A phenylalanine on a surface loop of a bacterial non-heme chloroperoxidase marks the site addressed here by a 71-residue minibinder. All structures are predicted, and each outcome is computed from the modelled interface, with nothing measured.

Target sequence: MPYIKTRDGTDLYVKDWGSGRPVVLVHGWPLSADSWDAQAMALADAGFRAIAYDRRGFGRSGQPWNGYDYDTLSDDLADVLDQTGAGQDATLIGFSMGGGEVARYMSRHDGKGVIGAGLISSVVPYMLKTEDNPDGVPEETLQSIADGIKKDRYGFFPGFFQDFFGVGFISSPVSSETVDWACQVTNQAGLRGILKCAESFGHTDFRGDLPAFRVPTLIVHGTSDKTVPIDASGRAAAKGISQSQLVEYDGAPHGLTVTESDRFTGDLLTFLGR

Starting binder: GRVLTGEEYVRHIEAKRLNYYYFKALDRLLKVLEASANGSGRYSDGDIERARADFIAAASRLLSYLREHFS

Computed backbone of the complex, before any changes:
């Protein structure tokens, strides 16, 4: 059926549209594979095989108690590639947290079968503010996110998604129904997975993974991303990946795959050679 | 945009939560007023009054919070 079973026994829900060269889409926290639907349809229409899966703990996938470290998360990506038969000529596209799975796959799995990569509003290379990563997010801010979710995740996420989609106090680039959808998807995710993944993307250092990107790499980042600051992420990743091209979306928020969907889809297709 | 501290983030995210309810109330009010202007009869005078009251309450909560915490 539309599931694969990971090496540790977790069932992952997989969407597999179209045919041709595989493009594997890794969703961001705290959403699901459905956040990729506009891109997946466009990829399938353009003659690619669009594969998107629900990360463990999210969407329609199993909700194990453990396994939210990026080694396990990248092993999940490898299992998706193997069991869908997409382990040759694949392009891996990660959004936000999902860029971390891509980065760790490139290093931990030696980029097996991968001919291109994309880091889209990604946490790569290192989100945490430290002495040697001064542009990152302070630990106390990451803790405030975790505390807000523990206190009342239903009250926390509506505000979170305002920033995510760039909703201002005067104008909104998305409908209120789009924010409602994001909240509904998030409310179905397991609380354990939400919290553990926030810890993982907030604290995992991917700077050591950057040299493993030995394929053409698209980096897209919004200059108004309030969730994942561009200086610690897209700009830093571009400096560490020699075969990368950085495309900055001036004024765009974190959720640019939705708010800039037509532009992003076009840029992705161009990167893929269409 | 500079990265927010923990206390700044808490105030910011609350302002954004109030903004979410403000936009929902505004969207509802505009829908109700547009239907009334088109003569649809879909919404009663009571429905219109409730949408207006809800919007005023949401806007007041947001504005009061912004005024107190974001000068």
């Amino acid at each position: 059926m539309p599931y694969i079973k990971t090496r540790d026994g977790t069932d992952l829900y997989v969407k597999d549209w179209g045919s041709g060269r595989p493009v594997v889409l890794v969703h961001g926290w705290p959403l699901s594979a459905d956040s990729w639907d506009a891109q997946a349809m466009a990829l399938a229409d353009a003659g690619f095989r669009a594969i998107a899966y629900d990360r463990r703990g999210f969407g329609r996938s199993g909700q194990p108690w453990n396994g939210y470290d990026y080694d396990t998360l990248s092993d999940d990506l490898a299992d998706v590639l193997d069991q869908t038969g997409a382990g040759q000529d694949a392009t891996l596209i990660g959004f936000s947290m999902g860029g971390g799975e891509v980065a760790r796959y490139m290093s931990r799995h030696d980029g097996k079968g991968v001919i291109g990569a994309g880091l889209i509003s990604s946490v790569v290379p290192y989100m945490l503010k430290t002495e040697d990563n001064p542009d990152g997010v302070p630990e106390e801010t990451l803790q405030s996110i975790a505390d807000g979710i523990k206190k009342d995740r239903y009250g926390f996420f509506p505000g979170f998604f305002q920033d995510f989609f760039g909703v201002g106090f005067i104008s909104s680039p998305v409908s209120s129904e789009t924010v409602d959808w994001a909240c509904q998807v998030t409310n179905q995710a397991g609380l354990r997975g939400i919290l553990k993944c926030a810890e993982s993307f907030g604290h995992t250092d991917f700077r050591g993974d950057l040299p493993a990107f030995r394929v053409p790499t698209l980096i897209v980042h919004g200059t108004s991303d309030k969730t994942v600051p561009i200086d610690a992420s897209g700009r830093a990743a571009a400096k560490g990946i020699s075969q990368s091209q950085l495309v900055e979306y001036d004024g765009a928020p974190h959720g640019l795959t939705v708010t800039e969907s037509d532009r992003f889809t076009g840029d992705l297709l161009t990167f893929l050679g269409r | 945009g500079r990265v927010l501290t923990g206390e700044e983030y808490v105030r910011h995210i609350e302002a954004k939560r109030l903004n979410y309810y403000y936009f929902k109330a505004l969207d509802r009010l505009l829908k109700v007023l547009e239907a009334s202007a088109n003569g649809s009869g879909r919404y009663s005078d009571g429905d219109i009054e409730r949408a207006r009251a809800d919007f005023i309450a949401a806007a007041s909560r947001l504005l009061s919070y912004l005024r107190e915490h974001f000068s």

That residue, the target's Phe169, touches Asn19 and Phe23 in the binder's first helix and Leu62 and Leu66 in its second. The first helix also runs along target residues Gly155 to Asp163 and reaches Ser176 and Asp180, while the binder's N-terminal loop lies near Val137 and Thr141. Each step mutates the parent, the best design so far, and is compared with it.

## Step 1: The N-terminal loop

L4F leaves predicted binding essentially unchanged. Binder residue 4 hydrogen-bonds to the target's Thr141 through its backbone, which phenylalanine does just as leucine does. The ring gains no contact, and the parent stays.

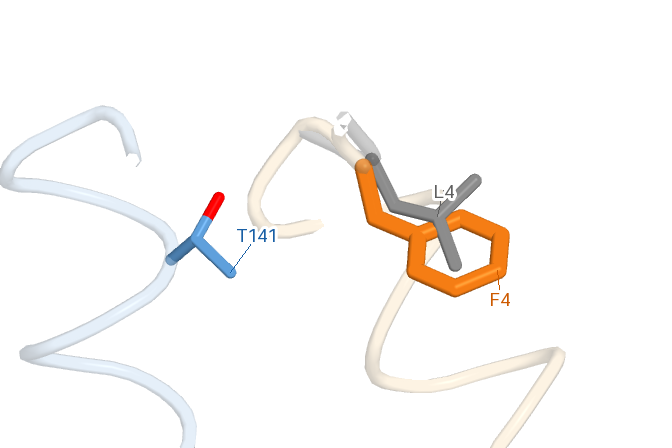
L4F beside Thr141, with the old side chain in gray, the new one in orange and target residues in blue. Here and below, any dashes link polar atoms that lie close in one sampled model; the discussion ignores those that don't recur across predictions.

## Step 2: Two polar side chains

With N19A/K24L, predicted binding is reduced. The binder's Asn19 hydrogen-bonds to the target's Gln162 and the backbone of Gly168, whereas alanine keeps only the packing against Phe169. Leucine at 24 cannot form lysine's salt bridge to the target's Asp180, and the binder's Tyr20 loses its hydrogen bond to that aspartate too. These polar losses probably matter, but their shares cannot be separated.

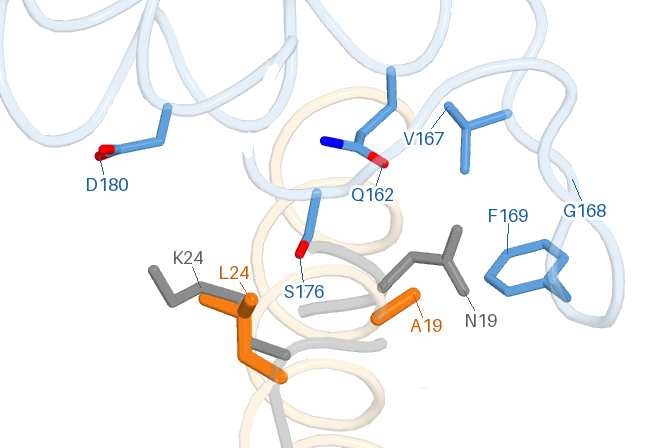
N19A/K24L with target residues Gln162, Gly168, Phe169 and Asp180.

## Step 3: The charge at position 24

Predicted binding is about the same after K24R. Arginine keeps the positive charge but only grazes the target's Ser176 and Asp180. The salt bridge disappears without evident cost, suggesting that it is dispensable. Lysine is retained.

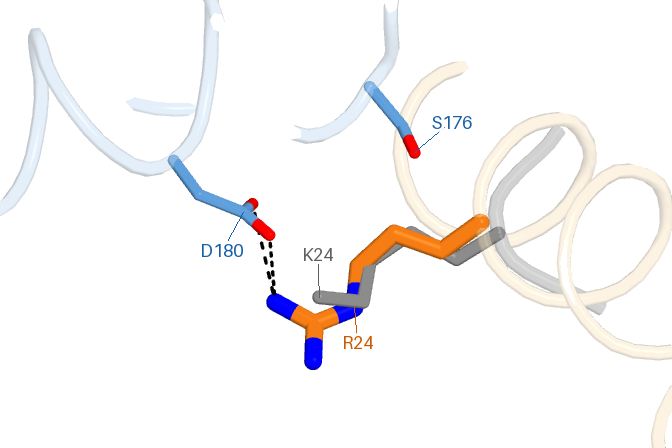
K24R near the target's Ser176 and Asp180.

## Step 4: The second helix

L62V makes no real difference to predicted binding. Valine is shorter than leucine but still reaches the target's Phe169, so a smaller hydrophobic group seems sufficient. The parent keeps its leucine.

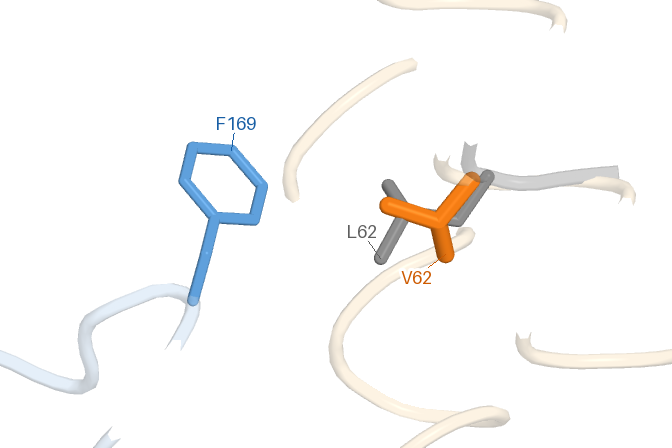
L62V against the target's Phe169.

## Step 5: The middle of the first helix

K16G/Y22Q greatly reduces predicted binding. In the parent, Lys16 packs against the target's Gly159, Gln162 and Asp163, forms a salt bridge with Asp163 and hydrogen-bonds to the Val167 backbone. The binder's Tyr22 only brushes Phe169. The variant cannot be placed reliably, so its contacts are unknown. Glycine removes a central side chain and tends to destabilize helices, making it the likelier cause, though Y22Q may contribute.

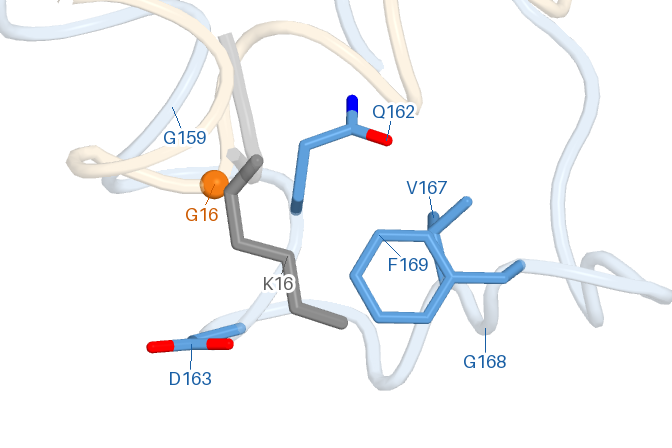
K16G, with the variant laid onto the parent's pose, near target residues Gly159, Gln162, Asp163 and Val167.

## Step 6: One mutation in each helix

Predicted binding is reduced by R17L/L66F. The binder's Arg17 rests on the target's Gly155, while leucine touches Pro158 instead, and the binder's Ile13 loses contact with Gly159. Phenylalanine at 66 meets Phe169 as leucine does. The altered packing points toward position 17, without isolating it.

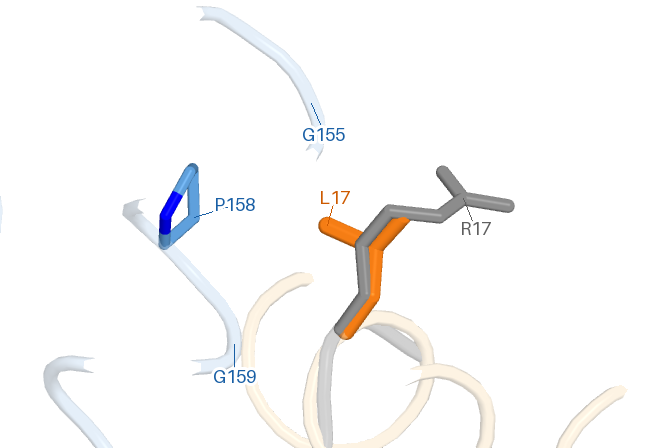
R17L beside the target's Gly155, Pro158 and Gly159.

## Step 7: Positions 9 and 16

Y9M/K16L reduces predicted binding. The binder's Tyr9 spans the target's Thr141, Ile145 and Phe156, but methionine reaches only Thr141. Leucine at 16 keeps lysine's packing and adds Phe169, while giving up the salt bridge and hydrogen bond. The binder's Asn19 and Phe23 also lose contacts. Poorer coverage of the hydrophobic patch is a plausible cause, although either mutation could be responsible.

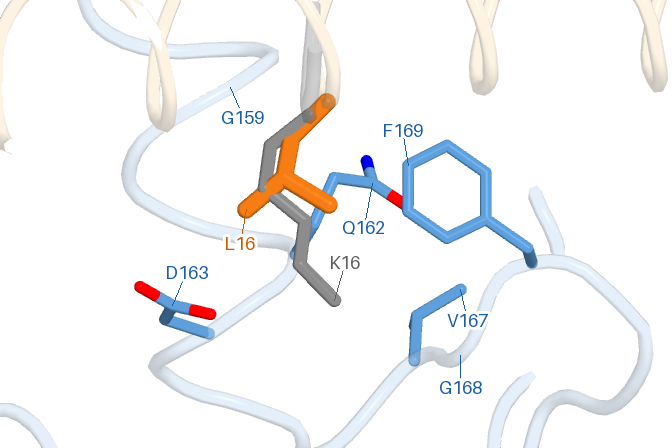
K16L among the target's Gly159, Gln162, Asp163 and Phe169.

## Step 8: Around the target's Phe169

For F23E/L62A, predicted binding is reduced. The binder's Phe23 lies against the target's Val167, Phe169 and Ser171, a loop that glutamate only skims. Alanine at 62 makes no consistent contact, the binder's Leu66 leaves Phe169, and its Asn19 loses the bond to Gly168. Together, a charge and a very short side chain appear to strip away the nonpolar cover that suits this loop.

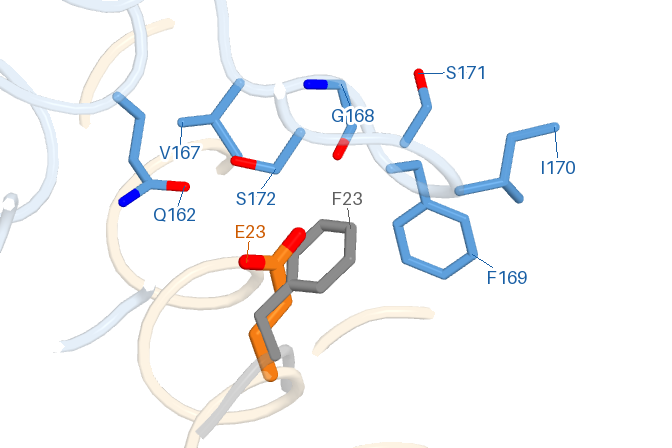
F23E at the target loop bearing Val167, Phe169 and Ser171.

## Step 9: Two aromatic positions

Y9V/F23Y leads to reduced predicted binding. Valine at 9, like methionine, touches the target's Thr141 but misses Ile145 and Phe156. Tyrosine at 23 keeps only Ser171, losing Val167 and Phe169, perhaps because its hydroxyl needs room or a partner. Both positions lose hydrophobic packing, so neither can take the blame alone.

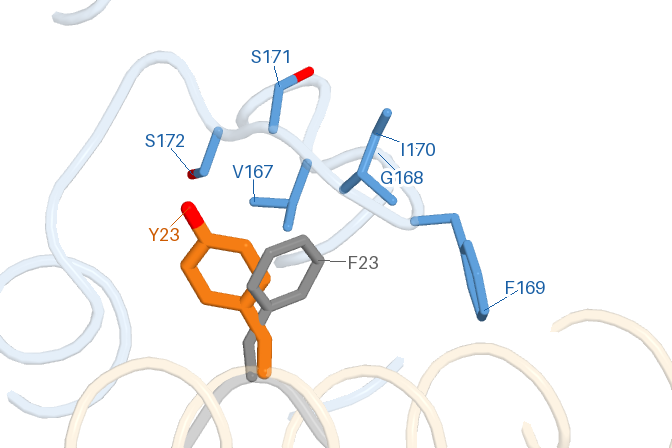
F23Y beside the target's Val167, Phe169 and Ser171.

## Step 10: Neighbouring helical turns

Predicted binding is sharply reduced with Y20I/F23S. Isoleucine at 20 retains the target's Pro158 and Gln162, but lacks tyrosine's reach to Val179 and its hydroxyl for bonding to Asp180. Serine at 23 scarcely meets Phe169. Hydrogen bonds from the binder's Asn19 to Gln162 and from its Asp27 to Ser176 also vanish, suggesting that removing both rings loosens this whole stretch.

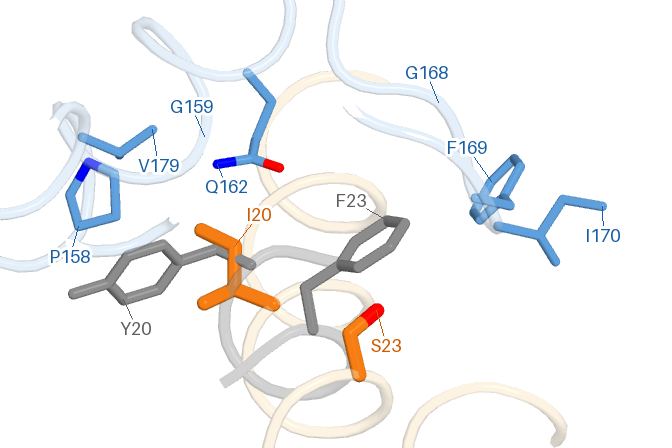
Y20I/F23S with target residues Pro158, Gln162, Phe169 and Val179.

## Step 11: The interface rim

L26K improves predicted binding, and the variant becomes the parent. Leucine at this first-helix position has no lasting target contact, and lysine only brushes the target's Ile170. The binder's Asp27 also comes near the like-charged Glu177 of the target. These contacts do not explain the gain, though lysine may suit a solvent-facing rim better than leucine.

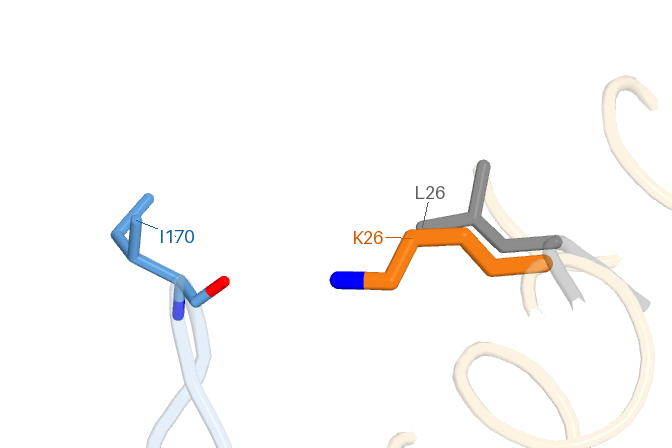
L26K near the target's Ile170.

## Step 12: The ring at position 23

After F23H, predicted binding is effectively unchanged. In the current parent, Phe23 packs along the target's Val167, Gly168, Phe169, Ser171 and Ser172. Histidine keeps Val167 and hydrogen-bonds to the backbone of Gly168 and Phe169. The binder's Tyr22 gains packing on Phe169 as its Asn19 and Leu66 lose it. The new bonds seem to offset the lost packing, and phenylalanine stays.

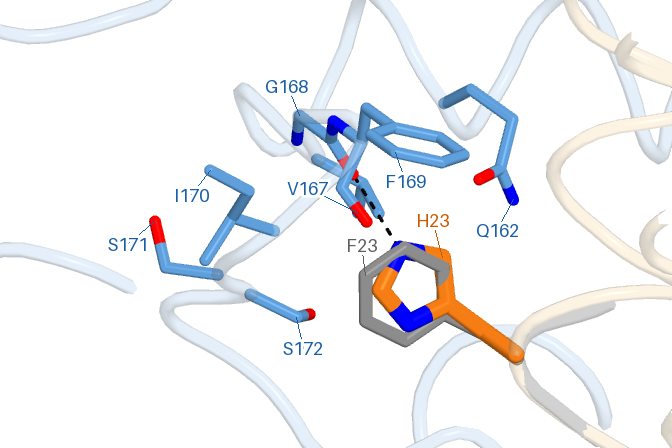
F23H along the target loop from Val167 to Ser172.

## Step 13: Positions 13 and 19

I13Y/N19S greatly reduces predicted binding. The binder's Ile13 fits against the target's Phe156, Gly159 and Phe160, where tyrosine may be too bulky. Serine may be too short to bridge Gln162 and Gly168 as Asn19 does. No trustworthy pose emerges, so both explanations remain conjecture.

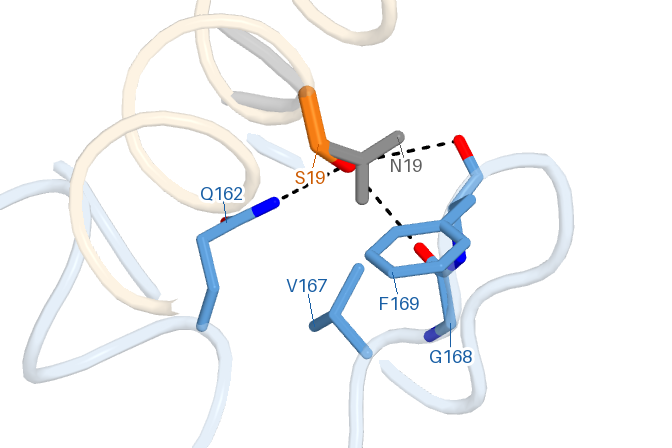
N19S with target residues Gln162, Val167, Gly168 and Phe169.

## Step 14: Facing the target's glycines

R17N alone reduces predicted binding. Asparagine replaces arginine's packing on the target's Gly155 with hydrogen bonds to the backbone of Gly155 and Gly159. As in step 6, the binder's Ile13 loses Gly159. Both replacements are shorter than arginine and may disturb how the helices meet, a cost that extra hydrogen bonds apparently do not repay.

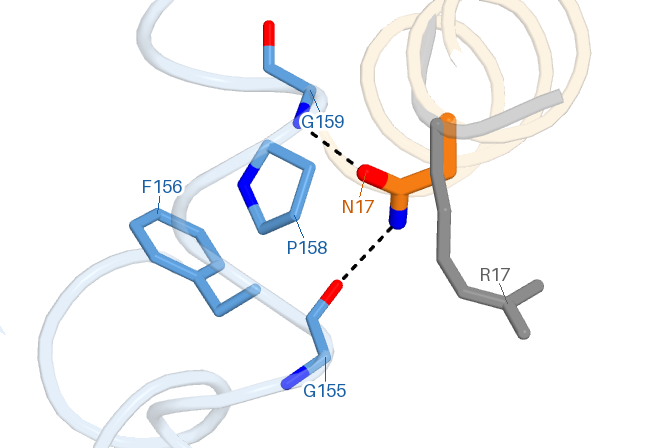
R17N beside the target's Gly155, Phe156, Pro158 and Gly159.

## Step 15: The acid at position 27

Predicted binding is virtually unchanged by D27E. Either acid hydrogen-bonds to the target's Ser176 and sits near its negatively charged Glu177. The longer side chain alters neither relationship, and aspartate is kept.

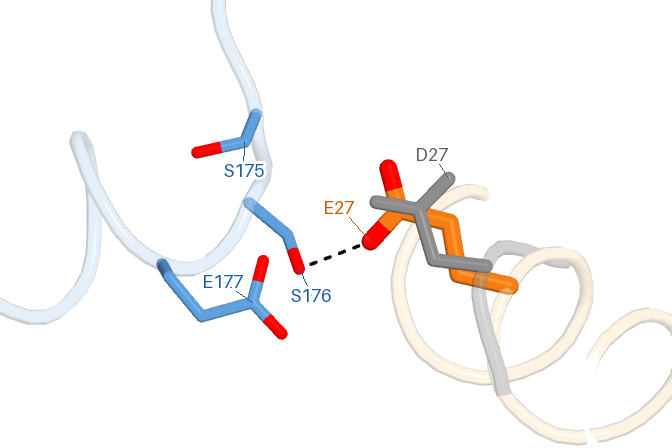
D27E near the target's Ser175, Ser176 and Glu177.

## Step 16: Loop and helix together

With V3P/K16M, predicted binding is improved, and both mutations are carried forward. Proline at 3 keeps valine's contact with the target's Val137 but loses Pro138 and Pro229. Methionine at 16 packs against Gly159, Gln162 and Phe169, giving up the bonds to Asp163 and Val167 but also removing a positive charge near the target's Lys226. The binder's Gly6 gains a backbone hydrogen bond to Thr141.

Proline may stiffen the loop, and flexible methionine may fit with less repulsion, but neither is tested alone. Leucine at 16 also removes the charge and reaches Phe169, so the contrast with step 7 may reflect side-chain shape or the accompanying mutations.

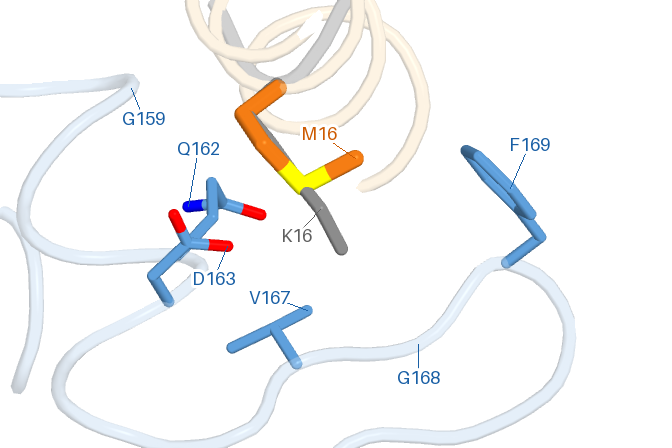
K16M among the target's Gly159, Gln162, Asp163 and Phe169.

## The resulting design

The best design carries V3P/K16M/L26K. Its predicted binding is improved over the start, and its interface is modelled with confidence.

Final binder: GRPLTGEEYVRHIEAMRLNYYYFKAKDRLLKVLEASANGSGRYSDGDIERARADFIAAASRLLSYLREHFS

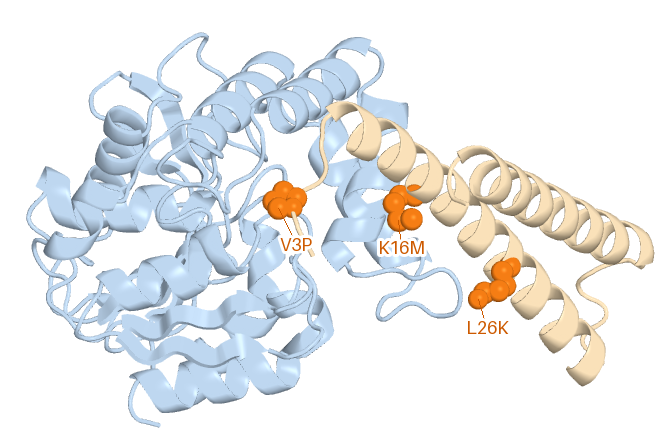
The whole final complex, with the target in pale blue, the binder in pale orange and side chains that differ from the start as orange spheres.

The predictions favor a binder helix that covers the target's hydrophobic patches, although much of the evidence comes from paired mutations. Tyr9 spans the target's Ile145 and Phe156, Ile13 fits at Gly159, and Tyr20 reaches Val179 and Asp180. The target's Phe169 loop is best served by asparagine at 19, phenylalanine or histidine at 23, and hydrophobic support from 62 and 66. Arginine is preferred at 17, lysine at 26, and methionine at 16 together with proline at 3.

Binder positions 4, 24, 27 and 62 tolerate the conservative substitutions tried, and the salt bridges from 16 and 24 appear optional. The predictions argue against shortening Arg17, and against combinations that shrink Tyr9 or Tyr20, enlarge Ile13, trim Asn19, put glycine at 16 or place glutamate, serine or tyrosine at 23.